Engineer: This site on a DUF866-domain-containing protein from saccharomyceta mixes acidic loops with aromatic side chains on strands. How does a nanobody cover such a surface when its carboxylates are so well served by water?

The target is: MPLALALSAELTGVTDLQPVDSPDSPYIYSFKLECTSCRETHPNFVDLTAYEMHDLSGSRGEANFVWRCRSCRRESSASFKAKPVPYTIEDSAKWKNVVEFEVRGLEFTEFKVEGPWTCKSEANGAIFEEVDLSQGEWFDYDEKAGEEVMITDVKWQIRRS

The starting nanobody is: QVQLVESGGGMVQPGGSLRLSCAASGFTFRFYAMAWVRRAPGKGPEWVSTISMSSSKIYYADSVKGRFTISRDNAKNTLYLQMNSLKPEDTALYYCARALGSSGRLGLRILAYWGQGTQVTVSS

Predicted starting complex, target first:
């Protein structure tokens, strides 16, 4: 089942918002999940990265995340379908799917944003590398443009894609 | 729950040094820009210094530049302020705070969550 993590935010003076995600510094996505077979929920957030692979049982290949329901014992999985899609100034105040997943046997029910994002000045392309979205807003100064920049009204949604 | 606990304050003579610490808990410290703010007797808060997540960007108020050094240890969840060449006008209650960004130009506007403070007194 394809799922997406969607973002809506107001961008002022910046564009190309995306997570800092590389083999040397993988972005950690934190989700709550629910088993689709028995509706058992995991008590804590689980962490996923695009750069870890785990074996599925029965030689069925591998996934970024593998989980066995405590109640019904069924094996569930989640995998990233593509690299994150940047959220741009043209997307400002609109919902956009920024990460897509293939999930089997589970659904994500809540996303917790933590860790660094990047964006760039819309005016001149200067890079902002340590963008924290976890507080719903972020502020900085574009030295080359001589103007304040910001990201505000940060919202997250998990939806079918 | 976000918790910031400052320590290391005390009484010191002019020209002396102190090192302040701020122990952080209840959040993933390495993912937040941090700041020091001070409040002198009878005055409003004054931004002192800001440090980014990785310490790649560091900013100081002009009044402390060259005398104070902000640093952090992300493995120990601790923020520091080394204060050298202390002056009577540095007398204040010093607070550790989380920042919504790392810009020094935005000062107090971008500070959230601060502790109870630690008192620094510089006098003869």
């Amino acid at each position: 089942m394809p799922l997406a993590l969607a973002l809506s935010a107001e961008l002022t003076g910046v564009t190309d918002l995306q997570p800092v995600d590389s083999p040397d510094s993988p972005y950690i996505y934190s989700f709550k999940l629910e088993c689709t077979s028995c509706r058992e929920t995991h008590p804590n957030f689980v962490d996923l990265t695009a750069y870890e692979m785990h074996d599925l049982s029965g030689s069925r290949g591998e996934a970024n995340f593998v989980w066995r329901c405590r109640s019904c014992r069924r094996e569930s999985s989640a995998s990233f379908k593509a690299k994150p899609v940047p959220y741009t100034i043209e997307d400002s105040a609109k919902w956009k799917n920024v990460v897509e997943f293939e999930v089997r046997g589970l659904e994500f029910t809540e996303f917790k944003v933590e860790g660094p994002w990047t964006c760039k000045s819309e005016a001149n392309g200067a890079i902002f590398e340590e963008v924290d979205l976890s507080q719903g807003e972020w502020f900085d100064y574009d030295e080359k443009a001589g103007e304040e920049v910001m990201i505000t009204d940060v919202k997250w949604q998990i939806r079918r894609s | 729950q976000v918790q910031l606990v400052e320590s290391g304050g005390g009484m010191v003579q002019p020209g002396g040094s102190l090192r302040l610490s701020c122990a952080a808990s209840g959040f993933t410290f390495r993912f937040y820009a941090m700041a020091w703010v001070r409040r002198a007797p009878g005055k409003g808060p004054e931004w002192v210094s800001t440090i980014s997540m990785s310490s790649s960007k560091i900013y100081y108020a002009d009044s402390v530049k060259g005398r104070f050094t902000i640093s952090r240890d992300n493995a120990k969840n601790t923020l520091y302020l080394q204060m050298n060449s202390l002056k009577p006008e540095d007398t204040a209650l010093y607070y550790c705070a989380r920042a919504l960004g790392s810009s020094g130009r935005l000062g107090l506007r971008i500070l959230a969550y601060w502790g109870q403070g630690t008192q620094v007194t510089v006098s003869s």

Analyst: Each candidate is judged against the incumbent, the best design so far. All structures and effects come from a model's assessment of the interface, not from measurement. Numbering runs sequentially along each chain, without an antibody scheme.

Engineer: What does Phe31Thr do in the binder's CDR1?

Analyst: Predicted affinity falls sharply. Phe31 lies against the target's Glu114, Gly115 and Pro116, and with threonine the complex has no reliable pose. A small, branched side chain probably cannot cover that loop as a ring does.

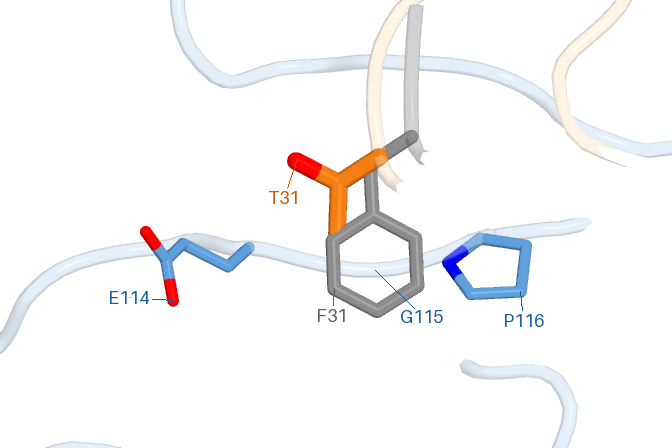
Phe31Thr beside target Glu114, Gly115 and Pro116, with the old side chain gray, the new one orange and target residues blue. Here and below, any dashes link polar atoms that lie close in one sampled model; the discussion ignores those that don't recur across predictions.

Engineer: And Leu100Pro, in CDR3?

Analyst: The modelled interface deteriorates badly. Leu100 touches target Gln135, Glu137 and Phe139, and its backbone hydrogen-bonds to that of Phe139. Proline lacks an amide hydrogen and restricts the chain, which could spoil this pairing, though the candidate's geometry is uncertain.

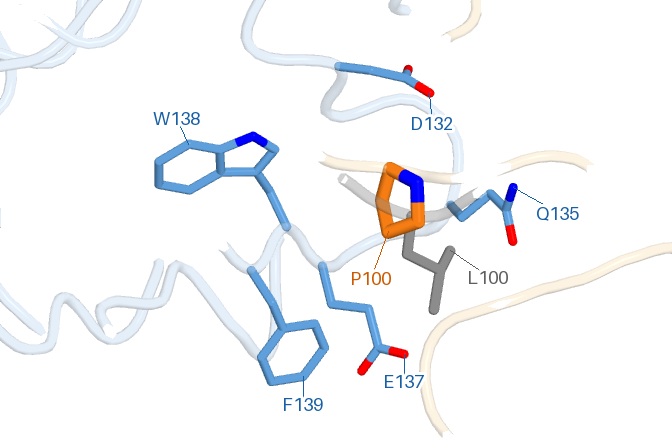
Leu100Pro near target Gln135, Glu137 and Phe139.

Engineer: What about Ser102Phe, further along that loop?

Analyst: It is predicted to weaken binding greatly. Ser102 only grazes target Phe139 and Asp140. Phe102 gains a backbone hydrogen bond with Phe139, but binder Tyr32 and Arg98 lose their contacts with target Gln135. Accommodating the ring may shift the binder.

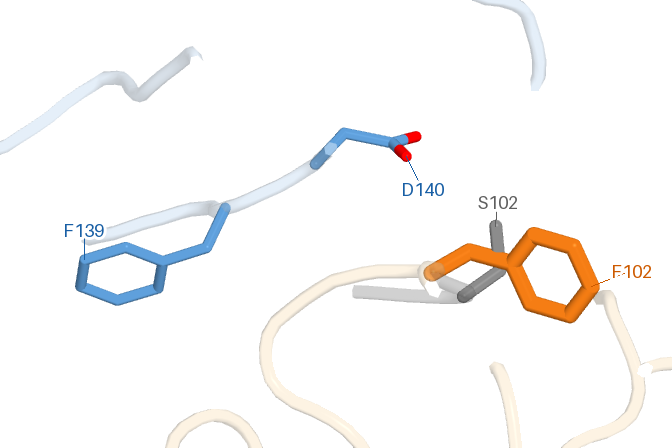
Ser102Phe beside target Phe139 and Asp140.

Engineer: How does Ser102Lys compare?

Analyst: Predicted affinity again falls steeply, and no dependable pose emerges. Although target Asp140 is nearby, a positive charge is not enough. Together with the phenylalanine result, this suggests that position 102 has little room.

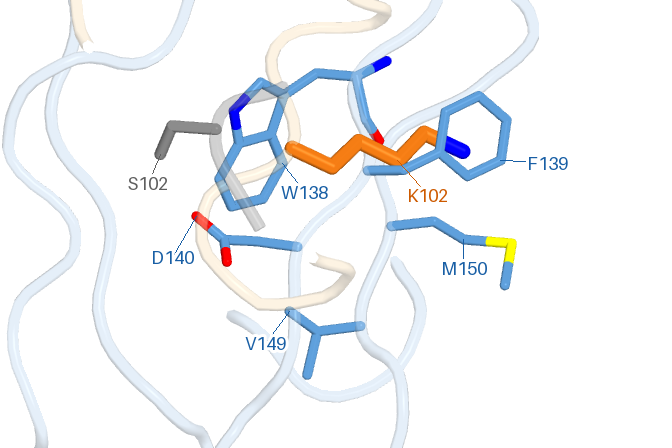
Ser102Lys laid onto the incumbent's pose, near target Trp138, Phe139 and Asp140.

Engineer: Suppose Tyr32Phe in CDR1 comes with Arg109Pro in CDR3.

Analyst: The modelled interface deteriorates severely, leaving the binder's placement unclear. Tyr32 rests against target Asp132, Ser134 and Gln135 and hydrogen-bonds to Ser134, while Arg109 forms a salt bridge with target Glu148. The pair removes a hydroxyl and a charge and may distort CDR3, so neither substitution can be blamed alone.

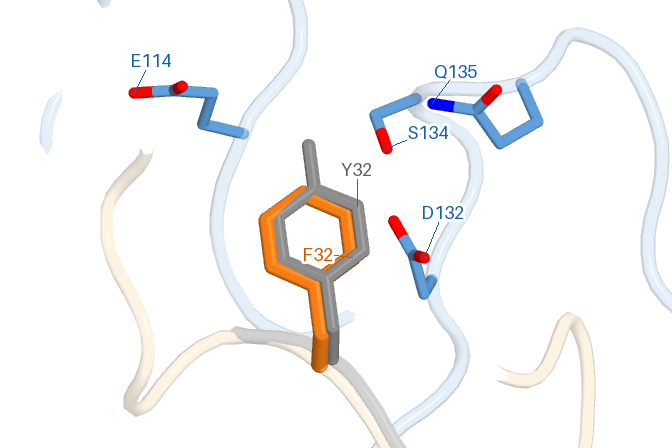
Tyr32Phe near target Asp132, Ser134 and Gln135.

Engineer: What happens with Ser54Arg in CDR2?

Analyst: Predicted affinity falls. Ser54 hydrogen-bonds to target Glu130 through both backbone and side chain. Arginine keeps the backbone bond and forms a salt bridge there, and binder Ser102 gains a hydrogen bond to target Asp140. However, binder Tyr32, Arg98 and Ala99 lose contacts with target Gln135, which apparently outweighs those gains.

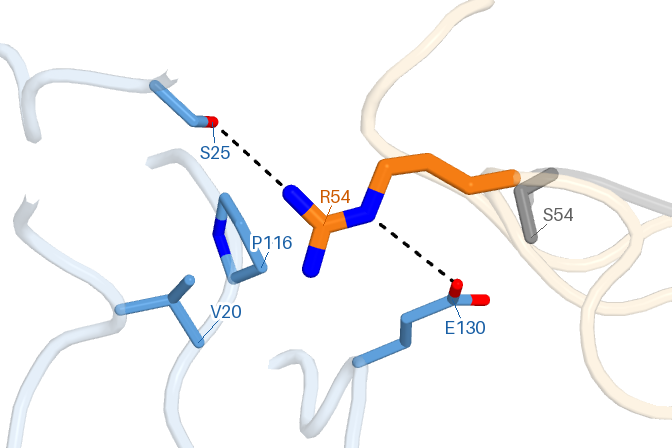
Ser54Arg with target Pro116 and Glu130.

Engineer: And Ala112Ser, toward the end of CDR3?

Analyst: The modelled interface improves. Alanine scarcely reaches target Gln135, whereas serine hydrogen-bonds to it. A hydroxyl seems to suit this amide, supplying a partner with little added bulk. This candidate becomes the incumbent.

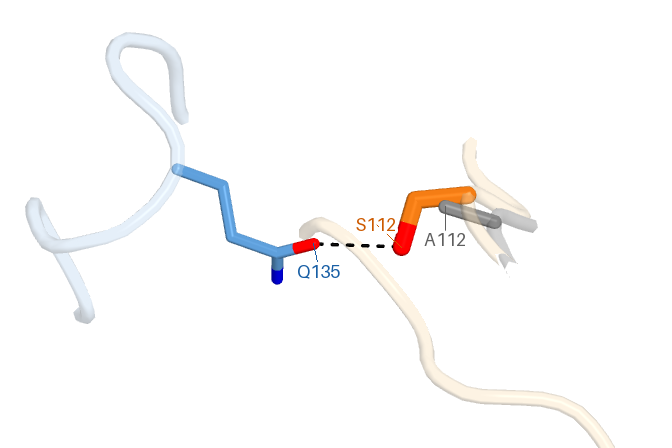
Ala112Ser beside target Gln135.

Engineer: With Ser112 in place, what does Met53Arg do in CDR2?

Analyst: It is predicted to weaken binding substantially. Met53 fits against target Pro116, Glu130 and Asp132, with a backbone hydrogen bond to Glu130. Arginine yields no trustworthy pose. Despite the surrounding acids, the spot beside the proline may prefer a nonpolar chain.

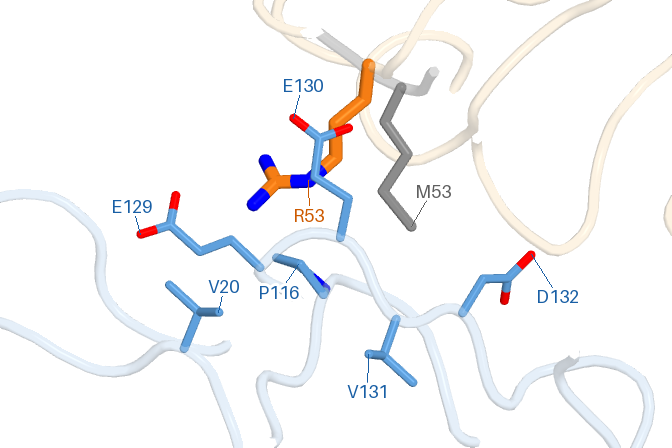
Met53Arg among target Pro116, Glu130 and Asp132.

Engineer: How about Phe31Tyr?

Analyst: Predicted affinity falls a long way. Tyrosine meets target Glu114, Gly115 and Pro116 just as phenylalanine does, so the contacts do not explain the loss.

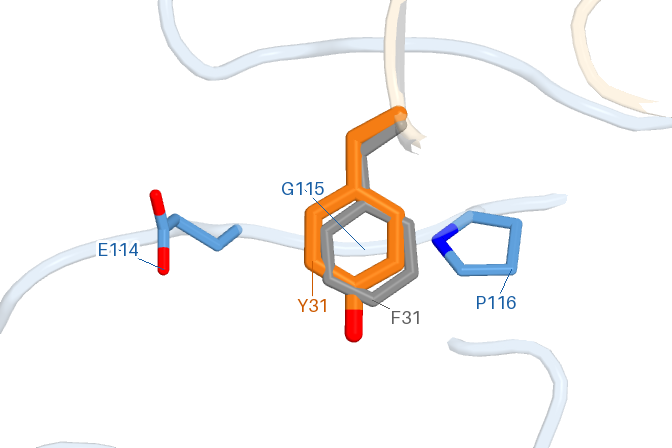
Phe31Tyr against target Glu114, Gly115 and Pro116.

Engineer: What follows from Arg105Gly in CDR3?

Analyst: The modelled interface deteriorates markedly, with no settled arrangement of the chains. Arg105 lies along target Tyr141 and forms a salt bridge with target Glu143. Glycine can provide neither interaction and may also loosen the loop.

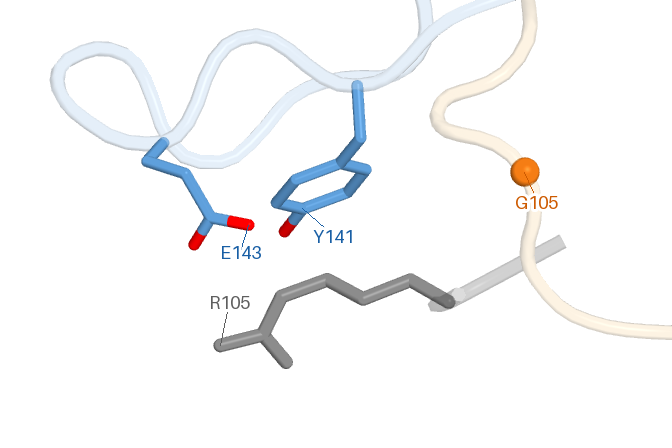
Arg105Gly laid onto the incumbent's pose, beside target Tyr141 and Glu143.

Engineer: Take Ser52Ala in CDR2 together with Ser103Gly in CDR3.

Analyst: That pair is predicted to weaken binding greatly. Ala52 gives up serine's hydrogen bond to target Glu130, and Gly103 trades packing against target Asp140 for a backbone hydrogen bond. Binder Met53 also leaves target Pro116, and binder Leu100 loses its backbone pairing with target Phe139. The damage spreads, but either substitution could be responsible.

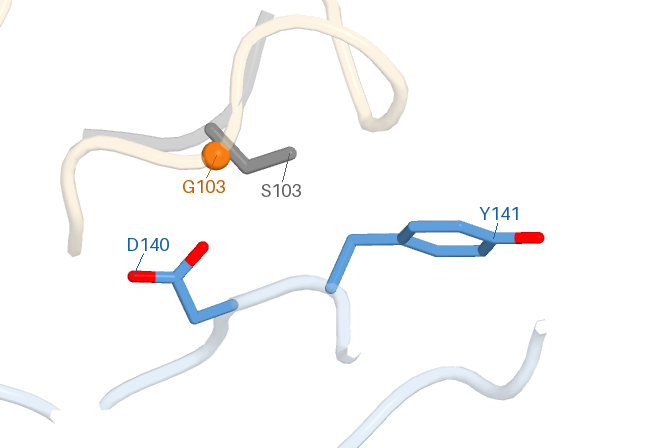
Ser103Gly near target Asp140 and Tyr141.

Engineer: What does Leu106Ser do in CDR3?

Analyst: Predicted affinity falls heavily. Leu106 nestles against target Phe139, Asp140 and Glu148, while the serine candidate cannot be placed reliably. A short polar group probably leaves the target's ring poorly covered.

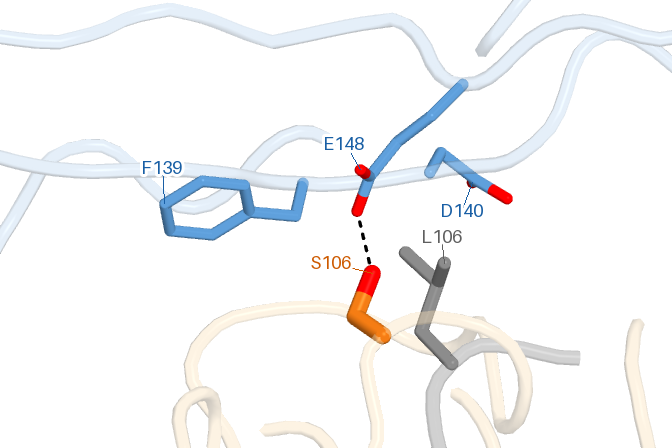
Leu106Ser with target Phe139, Asp140 and Glu148.

Engineer: And Leu106Ile combined with Ser102Gly?

Analyst: The modelled interface deteriorates sharply, and the pose is again uncertain. Both positions face target Phe139 and Asp140. Isoleucine stays hydrophobic but branches closer to the backbone, while glycine adds flexibility. Either might unsettle CDR3.

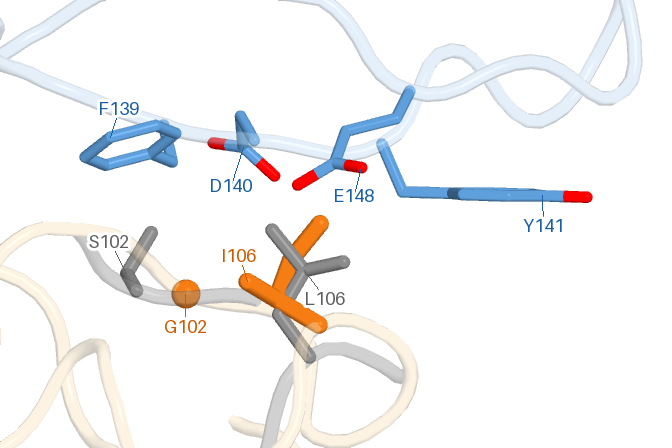
Leu106Ile and Ser102Gly near target Phe139, Asp140, Tyr141 and Glu148.

Engineer: What about Arg30Lys in CDR1 with Ser56Lys in CDR2?

Analyst: Predicted affinity rises. Position 30 has no consistent target contact with either residue. Position 56 exchanges a hydrogen bond to target Glu130 for a salt bridge to target Glu129, and binder Lys57 gains a salt bridge to target Asp140. Charge pairing is a plausible cause, though neither substitution is isolated. Both join Ser112 in the incumbent.

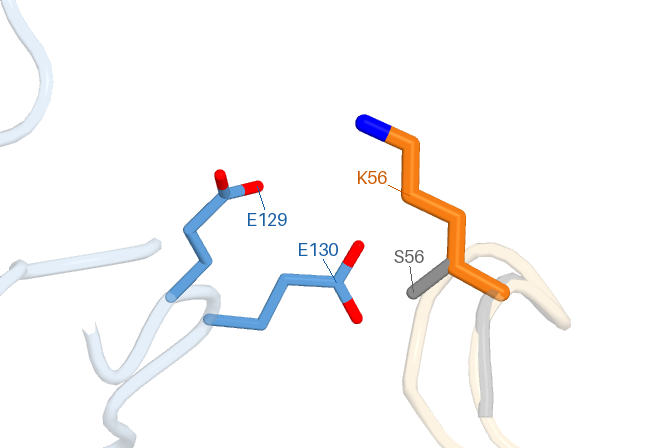
Ser56Lys beside target Glu129 and Glu130.

Engineer: How does Tyr32Ser fare on that background?

Analyst: It is predicted to strengthen binding greatly, and it is carried forward. Serine gives up the tyrosine's packing and its hydrogen bond to target Ser134, only brushing target Asp132 and Gln135. Binder Arg98 switches its hydrogen bond from Gln135 to Ser134, and binder Thr28 settles against target Glu114. Meanwhile binder Met53 loses its backbone bond to target Glu130 and its contact with Asp132. Removing the ring may let the neighbouring residues seat better.

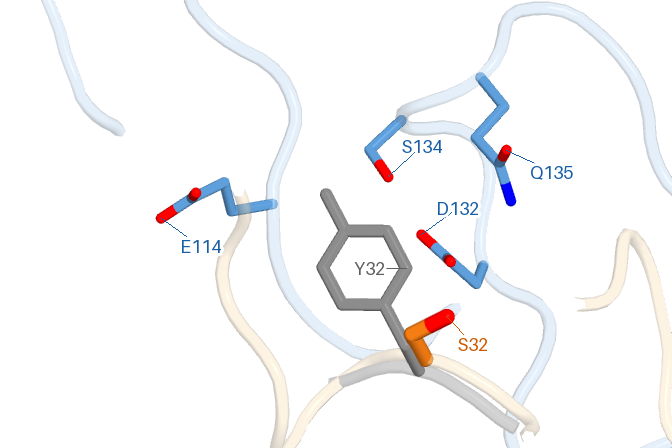
Tyr32Ser near target Glu114, Asp132, Ser134 and Gln135.

Engineer: Next door, what does Phe31Trp do?

Analyst: Predicted affinity holds about level, so the incumbent keeps Phe31. Tryptophan covers the same target loop, Glu114 through Pro116, while binder Thr28 and Met53 lose their packing against it. The larger ring may make up for what it displaces.

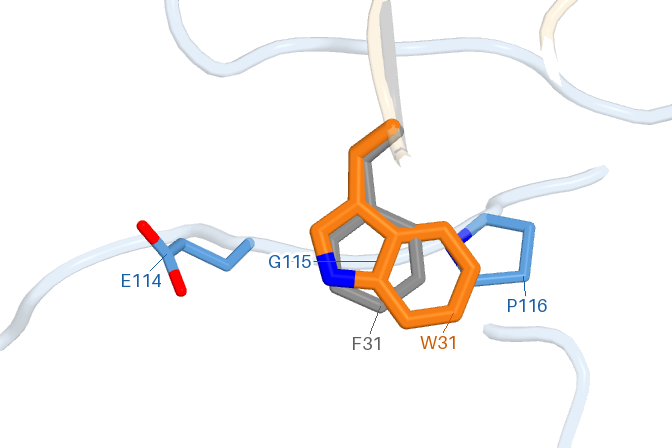
Phe31Trp against target Glu114, Gly115 and Pro116.

Engineer: And Arg98Ser with Arg105Leu, both in CDR3?

Analyst: The modelled interface deteriorates. Ser98 loses the hydrogen bond to target Ser134 and hardly reaches target Gln135. Leu105 still touches target Tyr141 but cannot pair with target Glu143. Elsewhere in the binder, Met53 regains its backbone bond to target Glu130 and Tyr113 meets Gln135, but Ala99 loses its bond to Gln135 and Thr28 its packing against target Glu114. The arginines' polar contacts probably matter, though their shares cannot be separated.

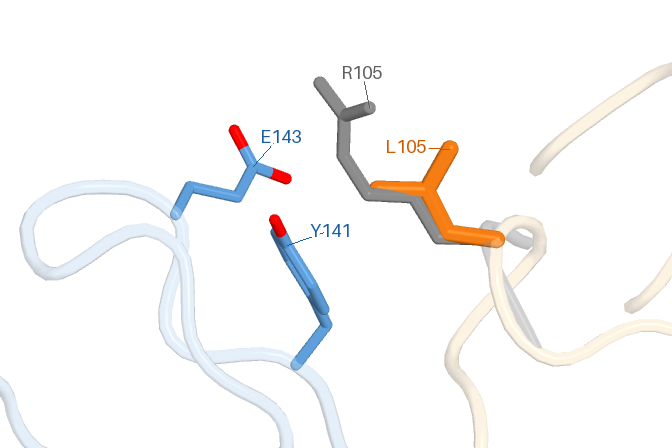
Arg105Leu beside target Tyr141 and Glu143.

Engineer: What does Phe31Tyr do in the present incumbent?

Analyst: Predicted binding is essentially unchanged, and Phe31 stays. Either ring contacts target Glu114, Gly115 and Pro116. The same substitution is costly before Lys30, Lys56 and Ser32 enter, so its effect depends on context. A smaller neighbour at 32 might allow more room, but the contacts do not establish that.

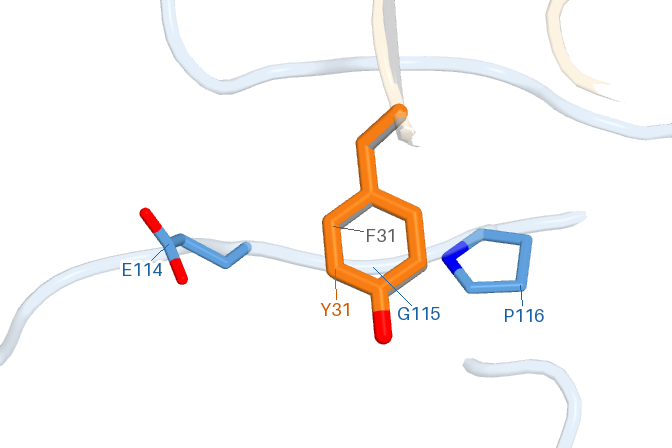
Phe31Tyr with target Glu114, Gly115 and Pro116.

Engineer: Which design ranks highest overall?

Analyst: The one carrying Arg30Lys, Tyr32Ser, Ser56Lys and Ala112Ser. Its predicted affinity is far above the start's, and its interface is modelled with confidence.

Its sequence is: QVQLVESGGGMVQPGGSLRLSCAASGFTFKFSAMAWVRRAPGKGPEWVSTISMSSKKIYYADSVKGRFTISRDNAKNTLYLQMNSLKPEDTALYYCARALGSSGRLGLRILSYWGQGTQVTVSS

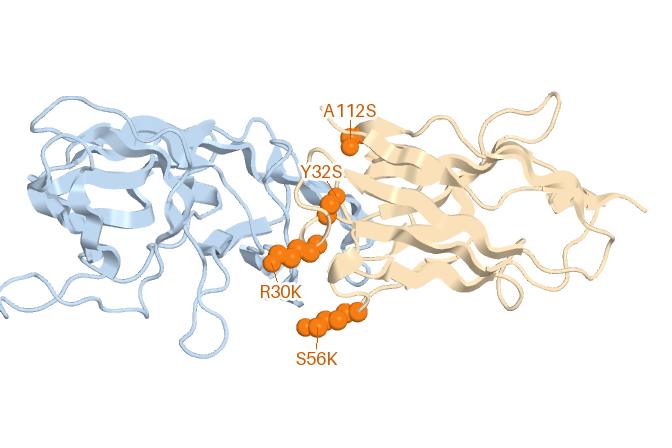
The whole final complex, with the target pale blue, the binder pale orange and the side chains that differ from the start as orange spheres.

Engineer: So what does this target want from a binder?

Analyst: The predictions favor a hydrophobic centre with polar partners around it. Binder Leu100, Leu106 and Ile110 gather on target Phe139, with Leu100 also pairing backbone to backbone. Binder Arg105 and Arg109 meet target Glu143 and Glu148, while binder Arg98, Ser112 and the Ala99 backbone hydrogen-bond to target Ser134 or Gln135.

In CDR1 they favor an aromatic ring at 31, most consistently phenylalanine, beside a small serine at 32. In CDR2 they favor Met53 against target Pro116, flanked by serines that bond to target Glu130. Lysines at 30 and 56 help as a pair, although neither is among the final design's main contacts.

They disfavor proline at 100, bulk at 102, arginine at 53 or 54, and small side chains at 31, 105 or 106. Even on this acidic surface, added positive charge appears useful only where it leaves the surrounding fit intact.